# Changes to a minibinder against a Bacillales 2'-5' RNA ligase

The target is a 2'-5' RNA ligase from Bacillales.

Target sequence: MQYFIGIVPPQKFTVRIIQFQNRWSNNRLQQVVEPHITVKAQGGLYPDLEWLQYVKKVCSSCSPFELSLTAPICIGDSVIGLGVRSQHLSELHTRIVKAVSPPPELIARYFELDSYLPHLTLGQTWWGLNAAELVEMQELARTELTPFPTWTATHLRVYTEIQPDRYVPYEDIALG

Starting minibinder sequence: MSKNKKKLVILSVEAKIDGVTYKFKTLQPMKRSEIDDPKKLTKALTKQLKELFEADVEVLKVEVIKEEEQ

Here is the predicted structure of the unmutated complex.
Amino acid sequence: MQYFIGIVPPQKFTVRIIQFQNRWSNNRLQQVVEPHITVKAQGGLYPDLEWLQYVKKVCSSCSPFELSLTAPICIGDSVIGLGVRSQHLSELHTRIVKAVSPPPELIARYFELDSYLPHLTLGQTWWGLNAAELVEMQELARTELTPFPTWTATHLRVYTEIQPDRYVPYEDIALG
Amino acid sequence: MSKNKKKLVILSVEAKIDGVTYKFKTLQPMKRSEIDDPKKLTKALTKQLKELFEADVEVLKVEVIKEEEQ
Repeated sequence: MQYFIGIVPPQKFTVRIIQFQNRWSNNRLQQVVEPHITVKAQGGLYPDLEWLQYVKKVCSSCSPFELSLTAPICIGDSVIGLGVRSQHLSELHTRIVKAVSPPPELIARYFELDSYLPHLTLGQTWWGLNAAELVEMQELARTELTPFPTWTATHLRVYTEIQPDRYVPYEDIALG
Repeated sequence: MSKNKKKLVILSVEAKIDGVTYKFKTLQPMKRSEIDDPKKLTKALTKQLKELFEADVEVLKVEVIKEEEQ
């Protein structure tokens, strides 16, 4: 059982993302997890939940903050996602990683800290797309998902893995 | 020869976007002239990232890691 932590975009935009993703019947990402921006990946978020109290402490000291989704970018050669603009998100990510204190190999494996690039994943080759489909998805998303939203994050969402490769909301943690 | 055609390349990037530094890899279309010239590569990537993020962008480092085969 693994956990990760994310931010959920506005509900109306989530519906648009899901409808967009449905164009690729071979894209299985929607069967794995809802649309989200990962703030803390799974590394160090163990089933005993000892880390949860420290995450809540970080969140209580962090005011709600503004963020925007931006045009899609291909990350590595395997992920297409919407970019994120925020002045506060990378700092929040760093504070949560430090509070969880995962081993360095997990930080590297999950691209955390210096390698953290916030994004909202639309599709991945791991979940069924090929490279040409990533490029196609990028081109269509650039026009069909506009305007990209700006909103205030007021909570983080903890996700739990209820079976292999299936994550659902576990708890929402208020900022501030 | 399609010397004006863009080729997909995997770039290793370090860039400052609205004052925050990010290190990541990205698959981007680039012209042969850009792939072969670090100054042109930096300029092209800076333009692409400014358009993508609608933000102030400074590319601190960029390298071609791999060219995708056709």

All structures and effects on binding reported here are computational predictions, not experimental measurements.

## L52W

Binder Leu52, in the second helix, rests against target Ala71, Pro72 and Ile73 and shares a backbone hydrogen bond with Ala71. With tryptophan there, the variant scores below the starting design, which remains the incumbent. The indole reaches target Ile75, Leu82 and His119, but the binder shifts, and its Tyr22 and Phe24 leave target Leu117. The bulky ring probably costs more in displaced packing than it gains.

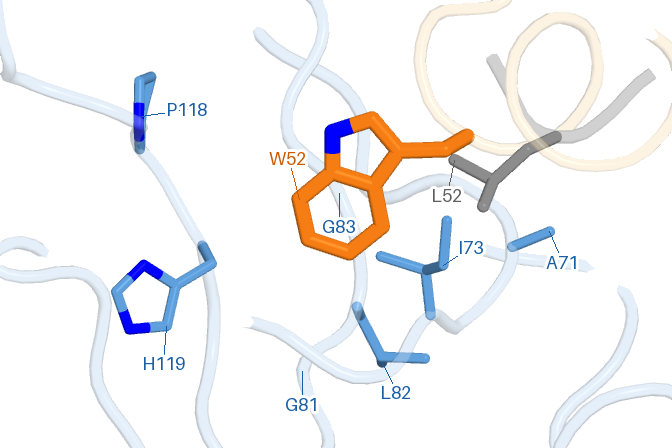
L52W near target Ala71, Ile73 and His119, with the old side chain gray, the new one orange and target residues blue. These views use one predicted model apiece and draw its polar contacts as dashes; the text follows the consensus of the predictions, so the two can differ.

## Y22M

Methionine replaces Tyr22, which extends from the binder's second strand onto target Leu117 and Pro118. The calculation strongly disfavors this variant and cannot place it reliably. A flexible chain may be a poor substitute for a flat ring against proline and leucine.

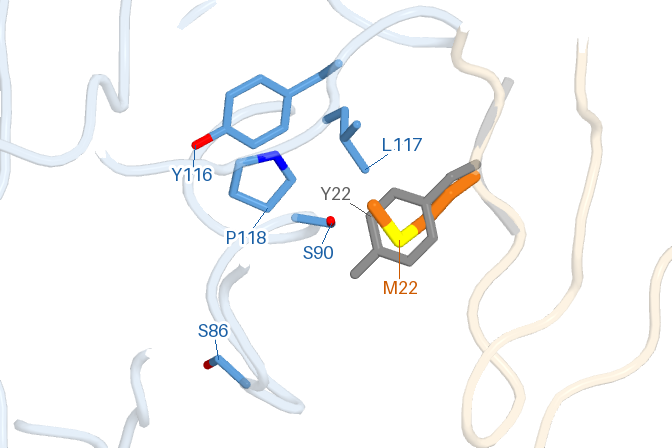
Y22M overlaid on the earlier pose, beside target Leu117 and Pro118.

## I17L

Binder Ile17, a first-strand residue without lasting target contact, becomes leucine. The variant comes out far behind in the prediction. Leu17 also makes no stable contact; elsewhere the binder gains hydrogen bonds to target Ser90 and Thr70, while its Ala55 leaves target Arg85. These differences do not explain so large a decline.

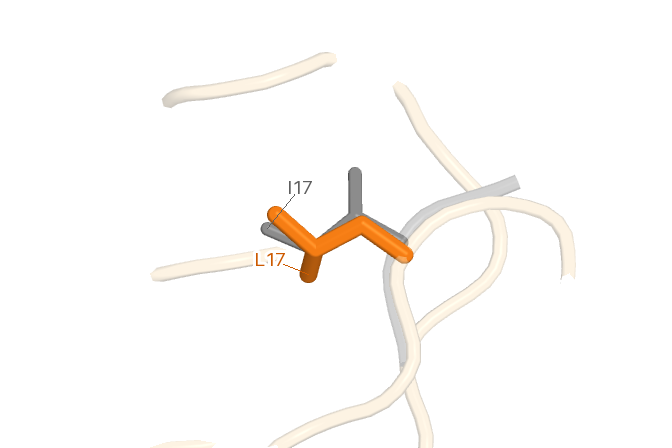
I17L, with no target residue close enough to draw.

## D18L/K23V/K25L

Three charged binder residues become hydrophobic. Loop residue Asp18 forms a salt bridge with target Arg85; in the second strand, Lys23 grazes target Asp114 and Ser115, and Lys25 pairs its backbone with target Gly76. The variant scores far below the incumbent, and its position is uncertain. Losing the salt bridge may contribute, but the three effects cannot be separated.

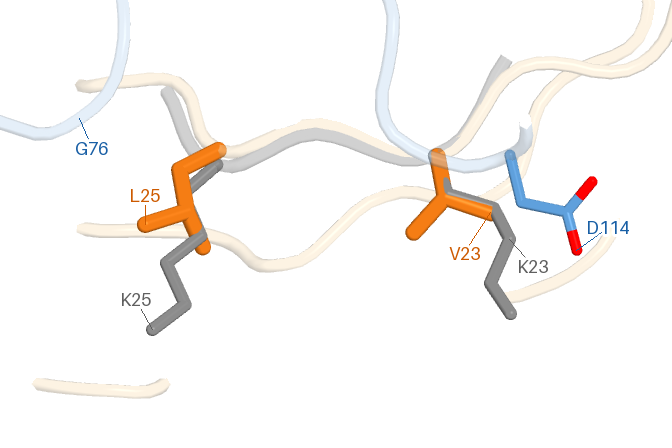
K23V and K25L superimposed on the earlier pose, with target Gly76 and Asp114.

## F24R

Phe24, on the binder's second strand, lies against target Leu117. Arginine in its place is heavily disfavored by the calculation. No dependable arrangement emerges, plausibly because a charged group is costly to bury against a nonpolar patch.

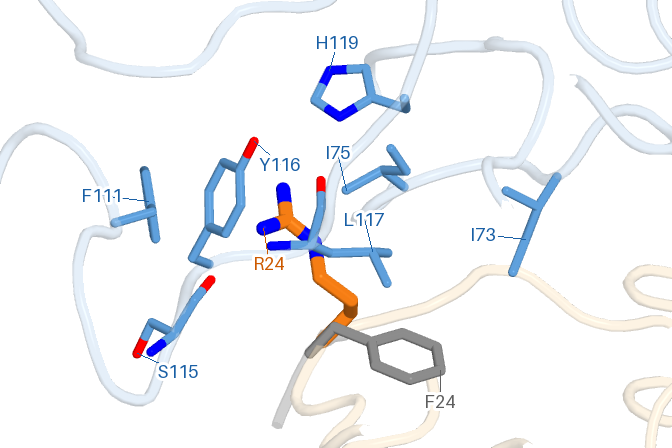
F24R laid onto the earlier pose, among target Ile73, Ile75 and Leu117.

## L49Y

Tyrosine replaces binder Leu49, a second-helix residue in marginal contact with target Ile73. The prediction puts the variant far behind and leaves its placement unresolved. There may be too little room for the ring, either at the interface or within the binder.

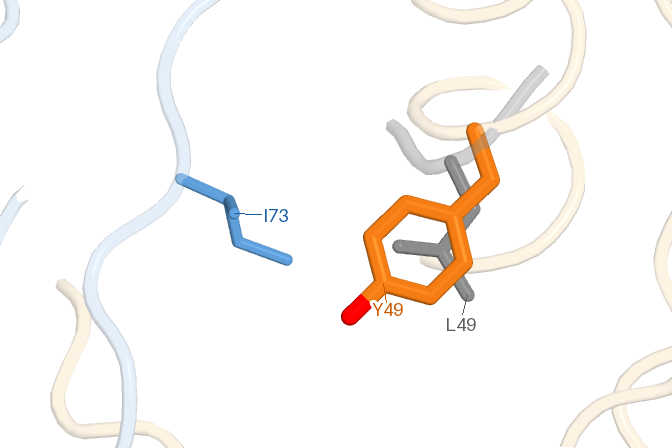
L49Y overlaid on the earlier pose, next to target Ile73.

## L27F

Binder Leu27, in the second strand, leans on target Cys74 and makes backbone hydrogen bonds with Cys74 and Gly76. With phenylalanine here, the design scores far below the incumbent. The modelled complex is unreliable, but a rigid ring could interfere with the close approach that backbone pairing requires.

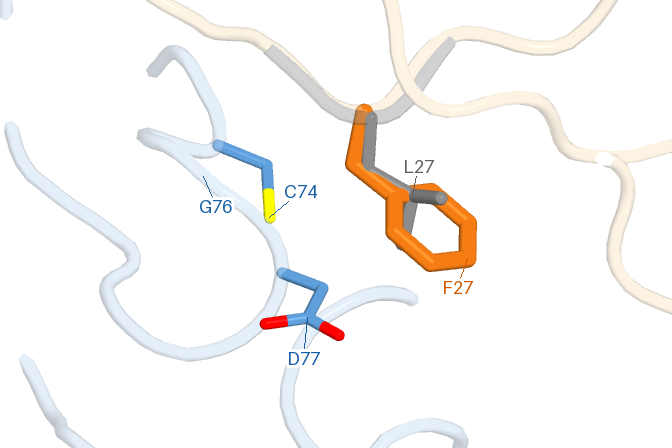
L27F superimposed on the earlier pose, with target Cys74, Gly76 and Asp77.

## Q48E

Gln48, in the binder's second helix, has no persistent partner on the target. Changing it to glutamate is favored by the calculation, and this variant becomes the incumbent. Glu48 forms a salt bridge with target Arg142, so the gain probably comes from adding a complementary charge with almost no change in shape.

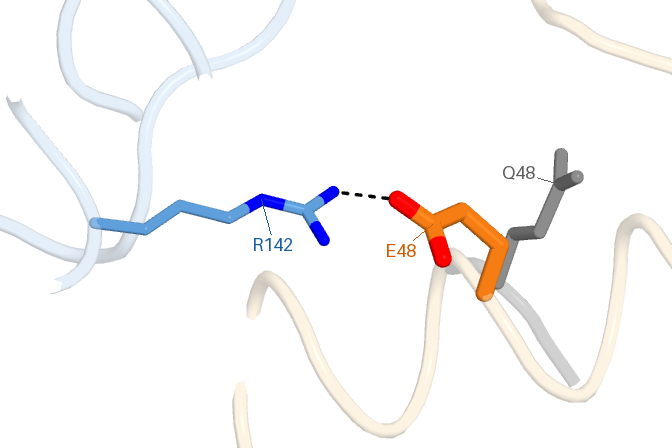
Q48E beside target Arg142.

## K23H/F24W/L52N

In the incumbent, binder Lys23 brushes target Asp114 and Ser115, Phe24 covers target Ile73 and Leu117, and Leu52 meets target Ala71 and Ile73. With histidine, tryptophan and asparagine respectively, the variant falls far behind in the prediction and has no trustworthy orientation. Crowding at position 24 or polarity at 52 could be responsible, though neither is isolated.

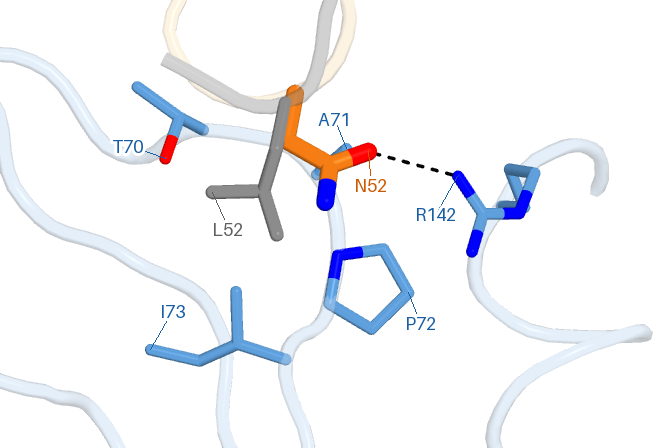
L52N with target Thr70, Ala71, Pro72, Ile73 and Arg142.

## L52K

Here only binder Leu52 changes, exchanging its nonpolar side chain against target Ala71 and Ile73 for lysine. The calculation strongly disfavors the variant and settles on no clear complex. The charge likely suits this nonpolar spot poorly, and nearby target Arg142 may repel it.

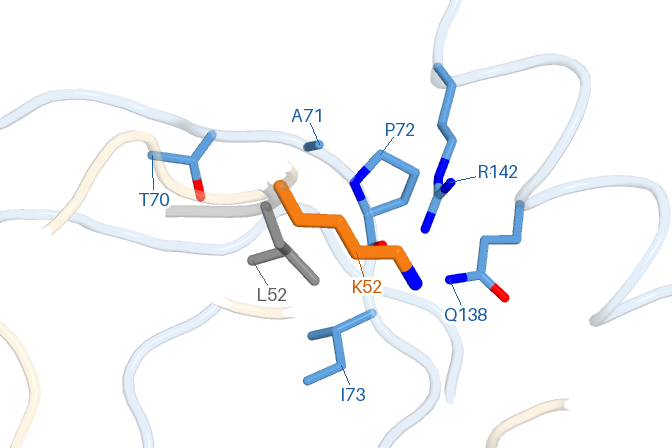
L52K laid onto the earlier pose, near target Ala71, Ile73 and Arg142.

## F53Y

Binder Phe53, in the second helix, lightly contacts target Thr70, Gly83, Val84 and Arg85. The tyrosine variant scores above the incumbent and replaces it, carrying Q48E along. Tyr53 settles against target Gly83, and binder Asp18 gains a hydrogen bond to target Gln87. The added hydroxyl may help fill space left open by glycine's lack of a side chain.

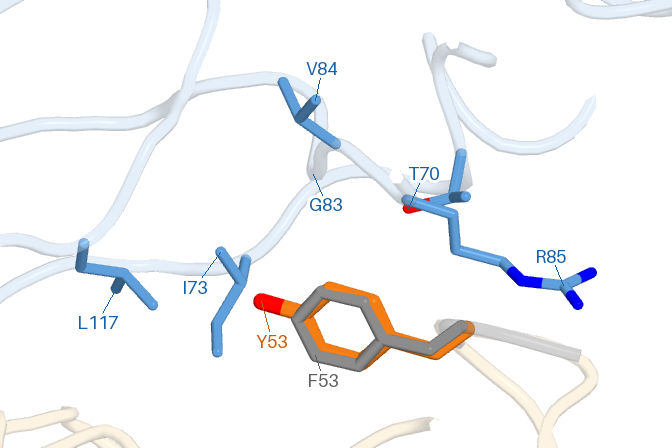
F53Y among target Thr70, Gly83, Val84 and Arg85.

## Y22I/Q28S/L49Q

Isoleucine replaces binder Tyr22, which covers target Leu117 and Pro118. Serine and glutamine replace second-strand Gln28 and helical Leu49, both of which skim target Ile73. The variant comes out far behind in the prediction, without a well-defined position. Loss of the ring is a plausible cause, as with Y22M, but the other changes may contribute.

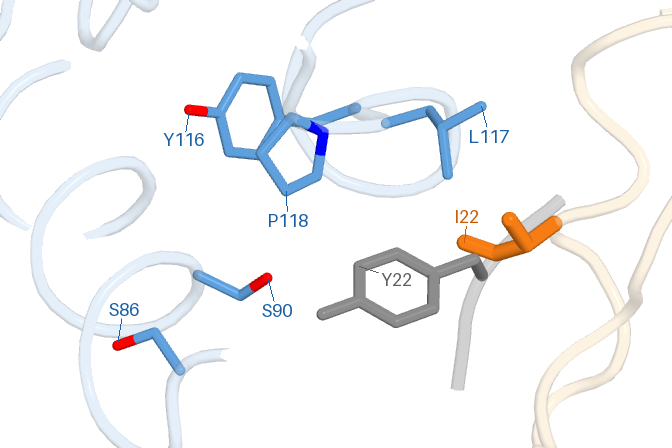
Y22I overlaid on the earlier pose, beside target Leu117 and Pro118.

## E54L

Binder loop residue Glu54 hydrogen-bonds through its backbone to target Arg85. Leucine here scores far below the incumbent and yields no reliable complex. Because leucine could make the same backbone bond, the cause may be the loss of negative charge near the arginine.

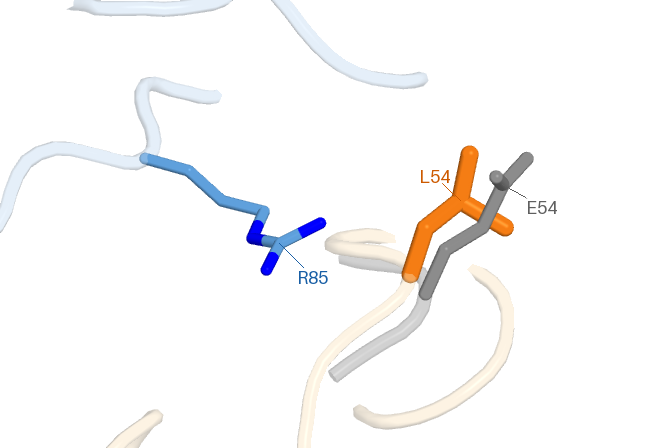
E54L superimposed on the earlier pose, with target Arg85.

## K3R

Lys3, in a binder loop with no regular target contact, becomes arginine. The variant scores about level with the incumbent and is not carried forward. Arg3 likewise finds no steady partner, as might be expected for a charge-preserving change away from the interface.

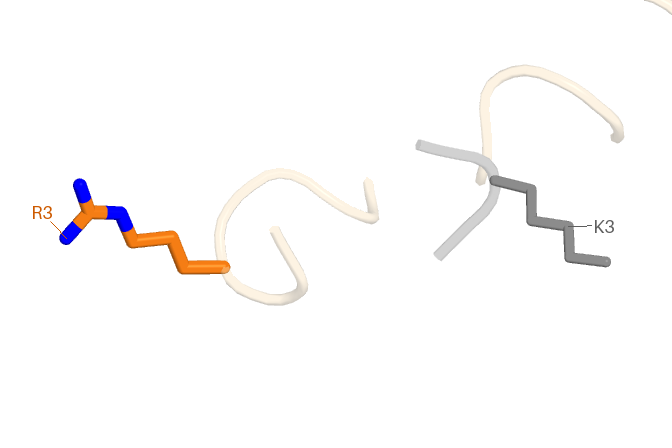
K3R with the old binder laid onto the new pose and no target residue near enough to draw.

## L8R

Arginine replaces Leu8, which sits in the binder's first strand without consistently touching the target. This variant is strongly disfavored by the calculation, and its placement is doubtful. The contacts offer no explanation.

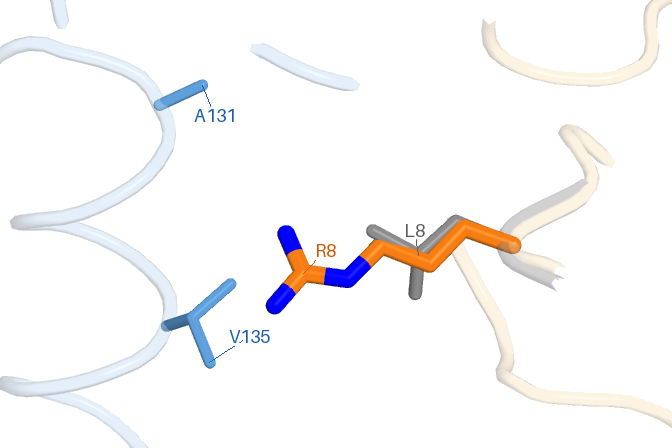
L8R laid onto the earlier pose, near target Ala131 and Val135.

## L8R/L27M/L52V

Three binder leucines become arginine, methionine and valine. Leu8 has no steady contact, Leu27 lies against target Cys74 and Asp77, and Leu52 against target Ala71 and Ile73. The combination comes out ahead in the prediction and becomes the incumbent.

Binder Arg8 just reaches target Ala131 and Val135. Met27 preserves the leucine's packing and its backbone bond to target Gly76. Val52 gives up target Ile73, keeps its contacts with Ala71 and adds a hydrogen bond from its backbone to Thr70. Binder Glu54 loses its bond to target Arg85, while binder Glu68 no longer sits near the like charge of target Asp77.

Reduced repulsion and the added bond may help, but no single change can be credited. Since L8R alone scores so poorly, its effect appears to depend on the accompanying changes.

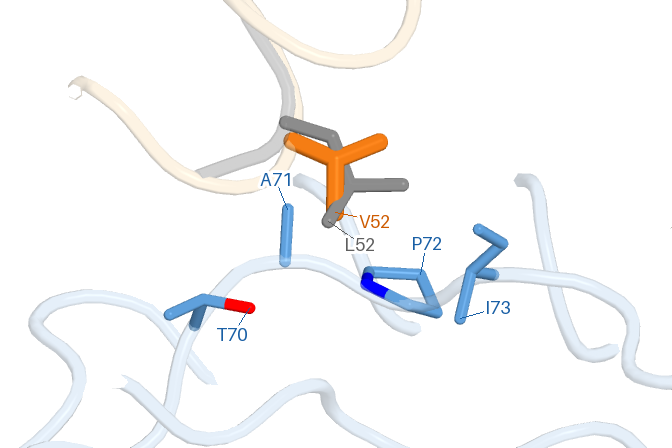
L52V with target Thr70, Ala71, Pro72 and Ile73.

## L8R/L27M/Q48E/L52V/F53Y

The best design overall carries these five changes. It scores far above the starting design, and its interface is predicted with confidence.

Final sequence: MSKNKKKRVILSVEAKIDGVTYKFKTMQPMKRSEIDDPKKLTKALTKELKEVYEADVEVLKVEVIKEEEQ

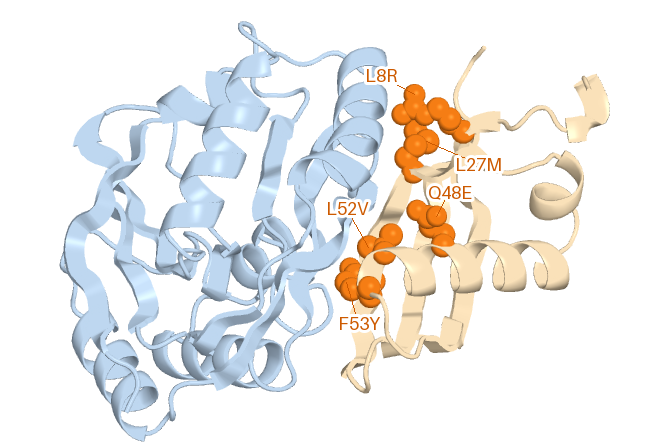
The whole final complex, with the target pale blue, the binder pale orange and side chains that differ from the start as orange spheres.

The predictions favor a binder whose second strand, at positions 25 to 27, hydrogen-bonds to the target backbone at Cys74 and Gly76, and whose aromatic Tyr22 and Phe24 cover the patch around target Leu117. They prefer a moderately sized nonpolar side chain at binder position 27 (leucine or methionine) and at 52 (leucine or valine), although methionine and valine appear only together with Arg8. Tyrosine is favored at 53, against target Gly83. Acidic binder residues at 18 and 48 pair with target Arg85 and Arg142, and glutamate is preferred to leucine at 54.

The calculations argue against removing the rings at binder positions 22 and 24, introducing rings at 27, 49 or 52, and placing positive charge at 24 or 52. They also suggest caution at first-strand positions 8 and 17, where a single change can sharply reduce predicted binding even though the original residue has no steady contact with the target.